# Editing a minibinder against integration host factor subunit alpha

The target is integration host factor subunit alpha from unclassified Ackermannviridae, possibly a single domain of it.

Target sequence: MDKQTFVKAIAEKTGLTQTGVEAFLKAQTEVIHEVVAAGDEVKVAGIKISTKDVAERAYPIPGKPGETKTVPAHRAPKLTVLQALKDAAK

Starting binder: SSEDAEDVRKILRLVRAQAEEFVKEAKSPKEKARIIRIYIAIARALQRQFGGSESPEVREAFESVLAKLRAMLEIVEREAQ

Here is the predicted structure of the unmutated complex.
Amino acid sequence: MDKQTFVKAIAEKTGLTQTGVEAFLKAQTEVIHEVVAAGDEVKVAGIKISTKDVAERAYPIPGKPGETKTVPAHRAPKLTVLQALKDAAK
Amino acid sequence: SSEDAEDVRKILRLVRAQAEEFVKEAKSPKEKARIIRIYIAIARALQRQFGGSESPEVREAFESVLAKLRAMLEIVEREAQ
């Protein structure tokens, strides 16, 4: 299902225009990004969107035996599937 | 236009209803406050998108929903102390 079909489906269920649905989805995305950037969490659509700490890791460099490239410790997004979404998939 | 104002009112009803639903399910005043702040941010992001409208109906709709969400937040923040 592409984005335009998804937007149409929401518009049909809500009575909103497709432009109104797109405005809401844009606002929702902007706020989700702000929440994640702050290291906080949000539940939406049966998913908890949060962050996790990823430790520093060294990877072998192809073609350079014995050498590694280090990726420093960082924060990454984490998605947790909630029960309502698990149930919908059954 | 009047269709735009009705669309905004419908969106904001959905925003408020979703906020209330998640607040009801929250287990603590701290979690309730987090949810309300998220929906205030969503309402403000929507307000920015429609900010060029200047329709009195649209402006009033946003101000009303924000006032209600802020009032909810104030109550919940008192409970968290």

All structures and binding effects here are model predictions, so experiments might show something different.

## Variant 1: L46N

The binder receives L46N, and the predicted outcome is a steep decline in binding. Leu46, in the binder's second helix, rests against the target's helical Ala23, Phe24 and Ala27. With asparagine, no reliable binding arrangement emerges, probably because a polar amide suits this nonpolar patch poorly.

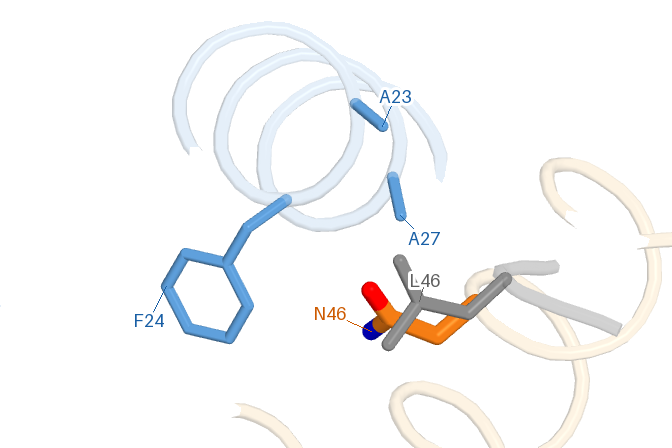
L46N beside target Ala23, Phe24 and Ala27, with the old side chain gray, the new one orange and target residues blue. In every panel, a dashed line is a polar contact in that particular model; a bond that most other predictions lack is treated as absent in the text.

## Variant 2: E31L and A41L

Checked in silico, E31L with A41L looks like a major downgrade. In the binder's second helix, Glu31 has no consistent partner, while Ala41 sits against target Val31. The variant's placement is uncertain. Leucine may crowd the space alanine fills, but either edit could be responsible.

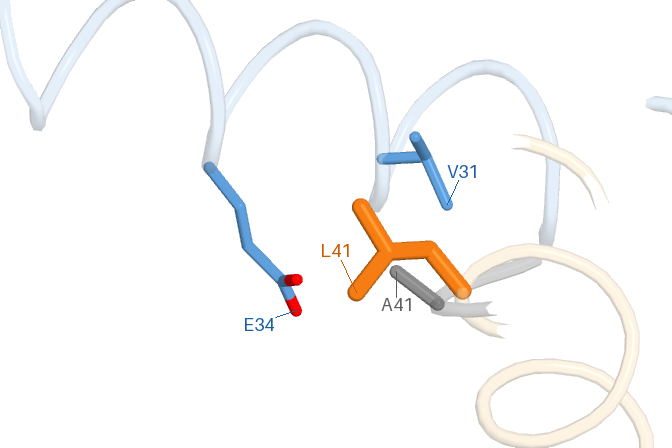
A41L near target Val31 and Glu34.

## Variant 3: V15W

On this prediction, V15W would make binding much weaker. Val15, in the binder's first helix, touches target Phe24. Tryptophan leaves the complex without a dependable structure, suggesting too little room for its large ring system.

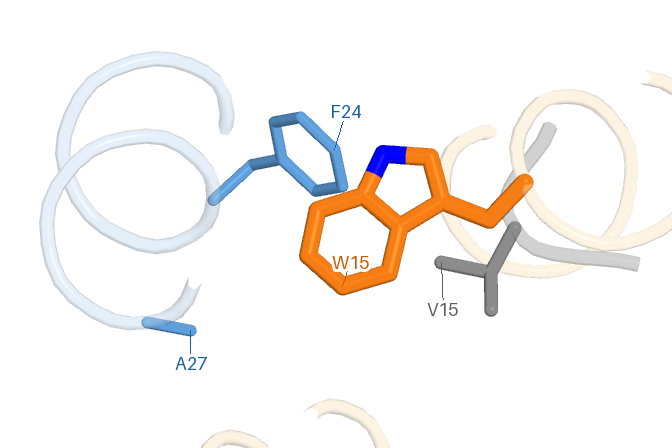
V15W near target Phe24 and Ala27, with the variant overlaid on the earlier design's pose.

## Variant 4: A45K

A computational pass on A45K suggests that it helps binding. Ala45, in the binder's second helix, reaches only target Ala27. Lysine keeps that contact, extends along Glu30 and Val31, and forms a salt bridge with Glu34. Its hydrocarbon stem and positive tip seem well matched to a nonpolar surface edged with acids. Binder Glu3 also gains contact with target Thr17. This variant becomes the running best.

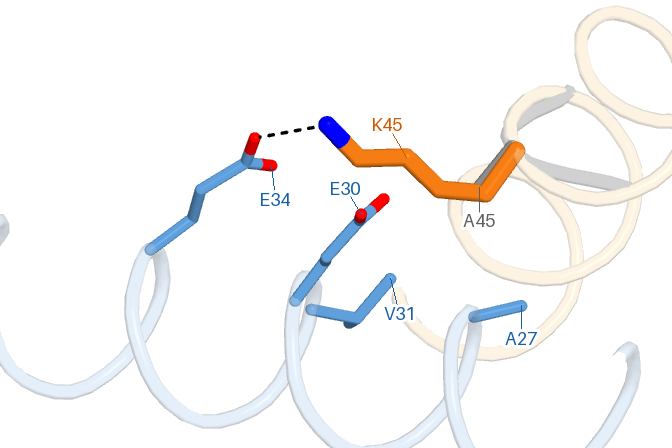
A45K alongside target Ala27, Glu30, Val31 and Glu34.

## Variant 5: I11Q

Variant I11Q behaves in the model as a severely compromised binder. Ile11, in the binder's first helix, lies against target Leu16 and Gly20, where a loop meets a helix. Glutamine yields no convincing complex, perhaps because its amide finds little to hydrogen-bond with there. Ile11 stays.

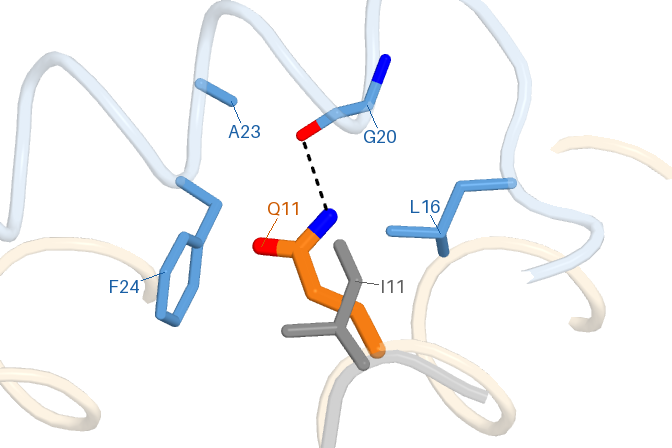
I11Q near target Leu16, Gly20, Ala23 and Phe24.

## Variant 6: I11V and Q49R

The binder receives I11V and Q49R, and predicted binding declines. Val11 retains isoleucine's contacts and adds target Phe24. In the second helix, Arg49 keeps glutamine's backbone hydrogen bond to target Ala23 and its packing against Ala23 and Lys26. It gains a salt bridge with Glu30 but brings positive charge close to Lys26.

Elsewhere, binder Leu14 trades target Thr14 for Phe24, binder Ile42 gains target Gln28, and binder Glu3 loses target Thr17. Repulsion or shifted packing could outweigh the new bridge. Neither edit is kept.

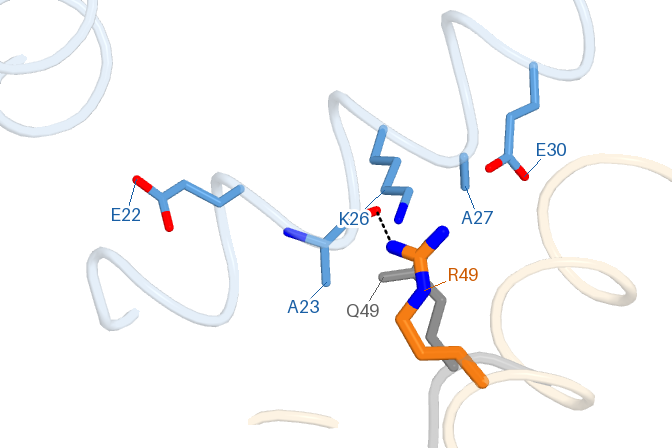
Q49R near target Ala23, Lys26 and Glu30.

## Variant 7: I42Y

Tested in silico, I42Y looks like a large step down. Ile42, in the binder's second helix, contacts target Phe24 and Val31 in the running best. The tyrosine variant cannot be placed with confidence. A long, hydroxyl-tipped ring may be a poor fit between these hydrophobic residues.

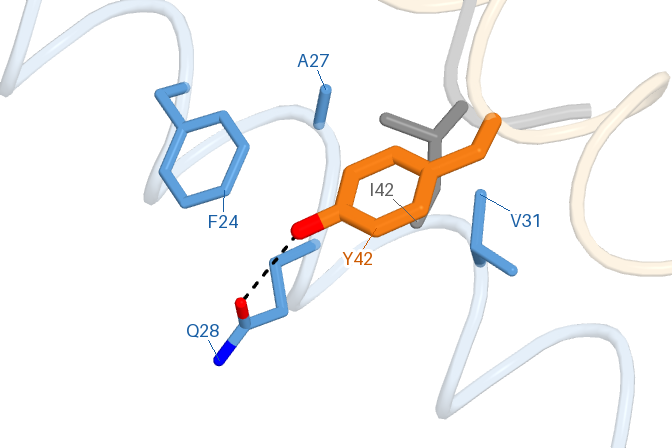
I42Y near target Phe24, Ala27, Gln28 and Val31.

## Variant 8: D7N and F50N

On this prediction, D7N with F50N would weaken binding greatly. Asp7, in the binder's first helix, touches target Thr17 and hydrogen-bonds to its side chain and backbone. Phe50, in the second helix, covers target Ala23. No trustworthy arrangement remains. Losing the charged hydrogen-bond acceptor, the aromatic surface or both could explain this.

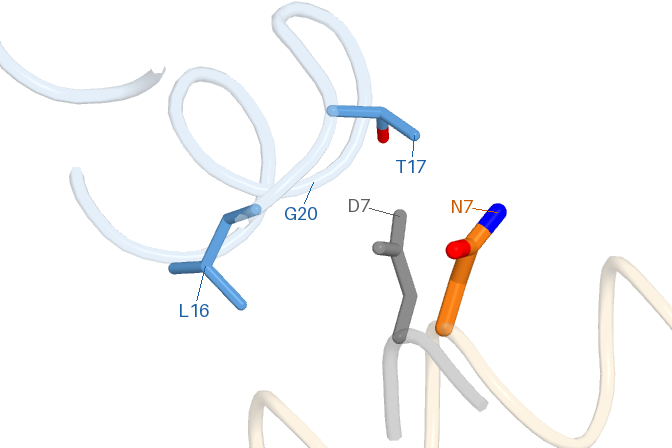
D7N near target Leu16, Thr17 and Gly20.

## Variant 9: K10R and K45T

A modelling pass suggests that K10R with K45T badly hurts binding. Lys10, in the binder's first helix, hydrogen-bonds to the backbone of target Gly15 and leans on Leu16. Binder Lys45 supplies the bridge to target Glu34, which short, neutral threonine cannot form. That loss may contribute, but the variant has no well-defined placement and arginine's role is unresolved.

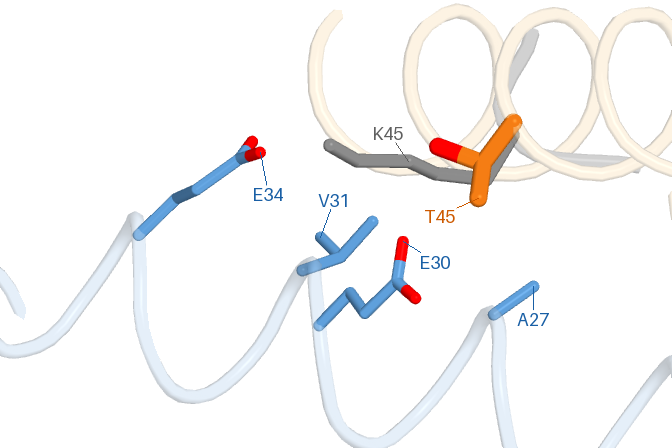
K45T near target Ala27, Glu30, Val31 and Glu34.

## Variant 10: E31D

Variant E31D behaves computationally as a poorer binder. In the running best, binder Glu31 forms a salt bridge with Lys43 on a target strand. Aspartate holds no lasting contact. It has the same charge but is one carbon shorter, so reach appears to matter. Glu31 stays.

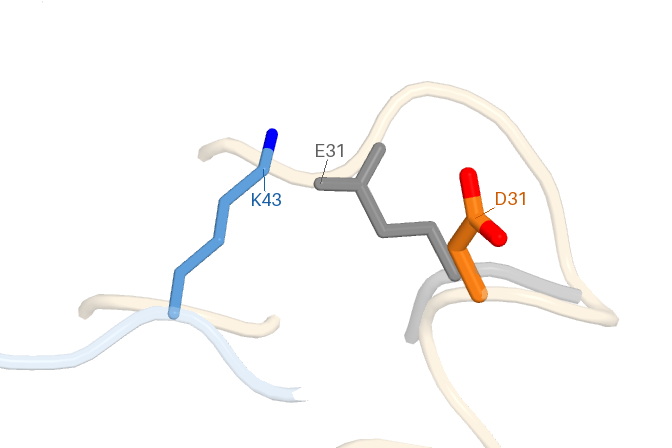
E31D near target Lys43.

## Variant 11: L14P and I42T

The edits are L14P and I42T, and the predicted outcome is a sharp fall in binding. Binder Leu14 touches target Thr14, while binder Ile42 meets target Phe24 and Val31. The variant finds no reliable fit. Proline can disrupt the first helix and threonine offers less hydrophobic surface, so either may be responsible.

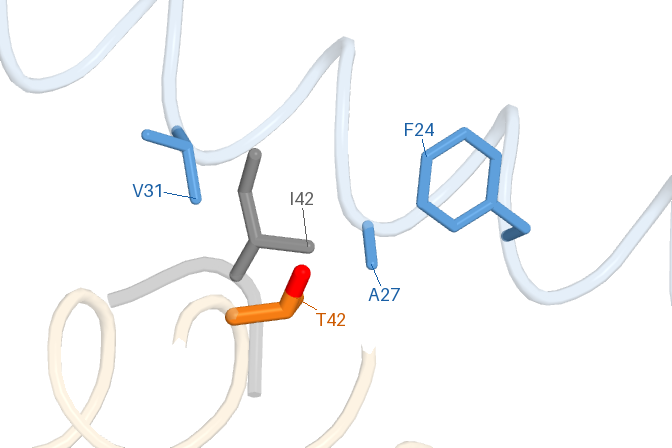
I42T near target Phe24, Ala27 and Val31.

## Variant 12: F22Q

Checked in silico, F22Q looks like a major upgrade. Phe22, in the binder's first helix, has no regular target contact, and glutamine only grazes target Lys43. The contacts do not explain so large a gain. An effect on the binder's own packing is possible but unshown. F22Q joins A45K in the running best.

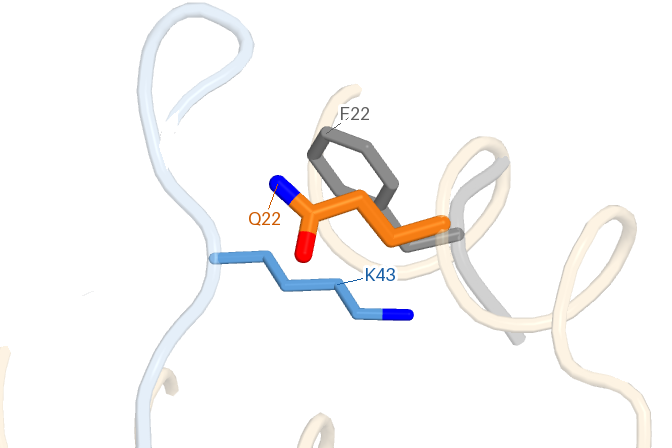
F22Q near target Lys43.

## Variant 13: K10E and I38V

On this prediction, K10E with I38V would make binding weaker. Binder Glu10 still touches target Leu16 but loses lysine's packing and hydrogen bond at Gly15. Val38, in the second helix, keeps isoleucine's contact with the target strand at Val42. Binder Ile42 gains target Phe24, while binder Asp7 loses target Leu16.

Glutamate cannot donate a hydrogen bond to a backbone carbonyl, making K10E a plausible cause, though the smaller valine may contribute. Both edits are dropped.

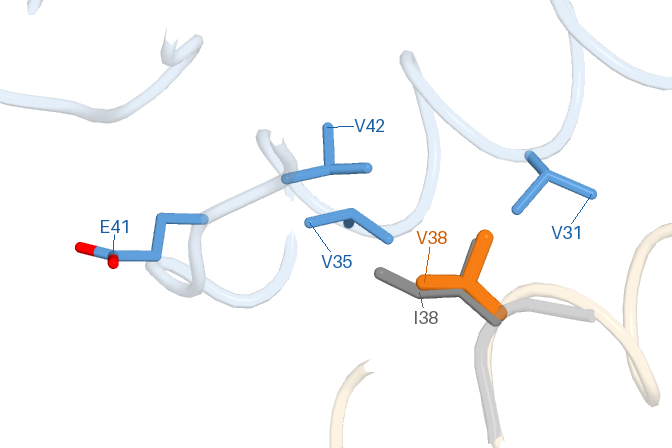
I38V near target Val31, Val35, Glu41 and Val42.

## Variant 14: I11L and L14I

A computational pass suggests that I11L with L14I helps binding. Binder Leu11 keeps target Leu16 and exchanges Gly20 for Phe24. Binder Ile14 settles against target Thr14, which leucine only brushes in the running best. Both edits preserve size and hydrophobicity while moving a branch, so a better shape match is likely, though neither can be credited alone. Both enter the running best.

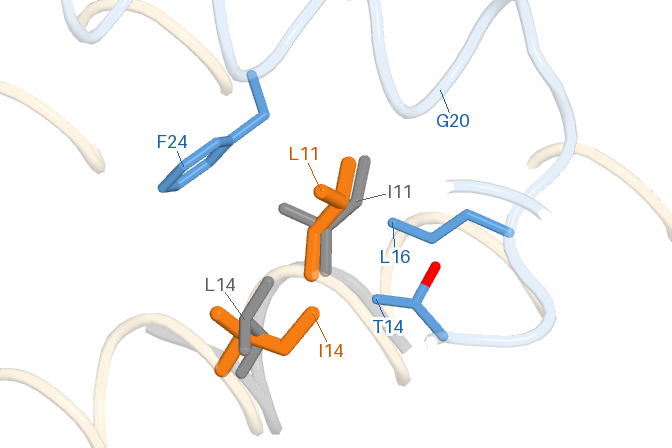
I11L and L14I beside target Thr14, Leu16, Gly20 and Phe24.

## Variant 15: K10R and K45E

Variant K10R with K45E behaves in the model as a far poorer binder. Binder Arg10 preserves the hydrogen bond and packing at target Gly15 but loses Leu16. Binder Asp7 also loses that leucine, while binder Ile14 gains it.

Binder Lys45 bridges target Glu30 and Glu34 in the running best. Glutamate loses these bridges, packs only against Ala27 and puts negative charge near Glu30. Charge reversal is a likely cause, but K10R accompanies both replacements of Lys45 and may share the blame. The lysines stay.

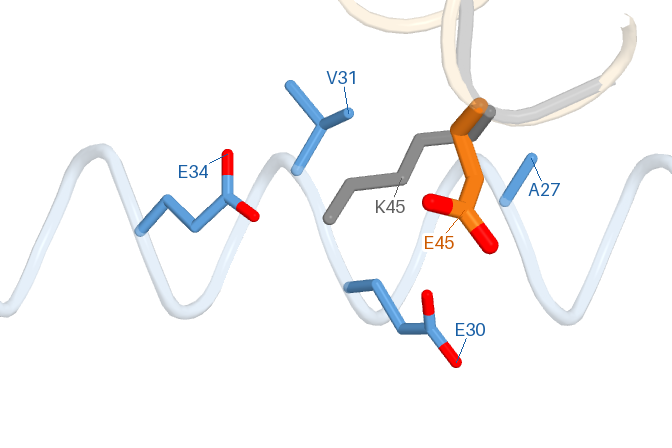
K45E near target Ala27, Glu30, Val31 and Glu34.

## Variant 16: Q49I

The binder receives Q49I, and predicted binding is essentially unchanged. Isoleucine keeps glutamine's packing against target Ala23 but loses the hydrogen bond to its backbone. That bond seems dispensable, or the added hydrophobic surface compensates. The running best retains Gln49.

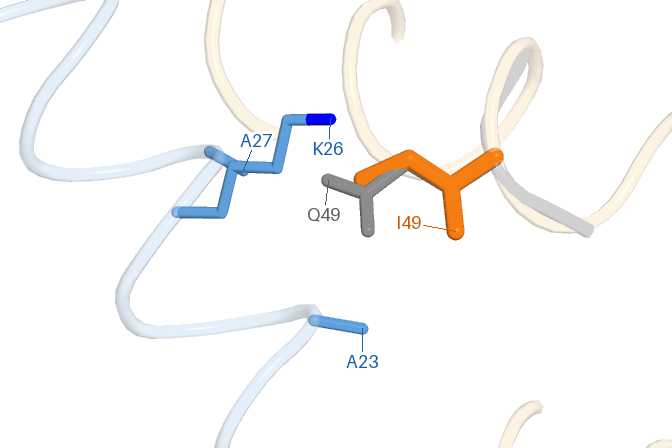
Q49I near target Ala23, Lys26 and Ala27.

## Variant 17: E3F and D7L

Tested in silico, E3F with D7L looks like a downgrade. In the binder's first helix, Phe3 loses glutamate's contact with target Thr17. Leu7 touches Gly20, giving up aspartate's packing against Leu16 and Thr17 and its hydrogen bonds to Thr17.

Binder Ile14 and Val15 gain target Leu16 and Phe24 respectively, while binder Lys45 loses its bridge to target Glu30. The added hydrophobic contacts apparently cannot replace the polar ones. Neither edit is kept.

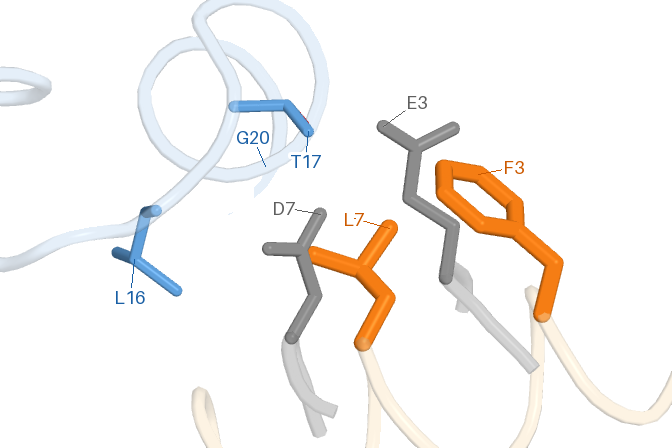
D7L and E3F near target Leu16, Thr17 and Gly20.

## The resulting design

The overall best is variant 14, carrying I11L, L14I, F22Q and A45K. It is predicted to bind far better than the starting design, with a confidently modelled interface.

Final binder: SSEDAEDVRKLLRIVRAQAEEQVKEAKSPKEKARIIRIYIAIARKLQRQFGGSESPEVREAFESVLAKLRAMLEIVEREAQ

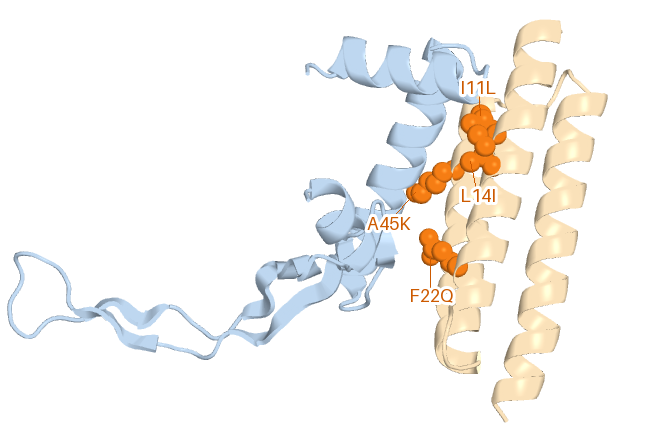
The final complex, with the target pale blue, the binder pale orange and side chains that differ from the start as orange spheres.

## What this target wants from a binder

The predictions favor a closely fitted hydrophobic center. Binder Leu11 and Ile14 cover target Leu16, Phe24 and Thr14, while binder Ile38, Ala41, Ile42, Leu46 and Phe50 cover the helical face from target Ala23 to Val31 and the strand at Val42. Single edits argue against polar amides at binder positions 11 and 46 and against large aromatics at 15 and 42.

Around that center, the predictions favor polar side chains with suitable charge and reach. Binder Asp7 and Lys10 hydrogen-bond to the target loop at Thr17 and Gly15, although their replacements are tested only in pairs. Binder Lys45 pairs with target Glu30 and Glu34, and binder Glu31 reaches target Lys43 where aspartate does not. Binder Arg34 bridges target Asp40 and Glu41 but is never varied.

Binder position 49 tolerates glutamine or isoleucine, and position 22 strongly favors glutamine over phenylalanine for reasons the contacts leave open. Paired edits also suggest avoiding proline at 14, acids at 10 and 45, and hydrophobic replacements for the acids near target Thr17.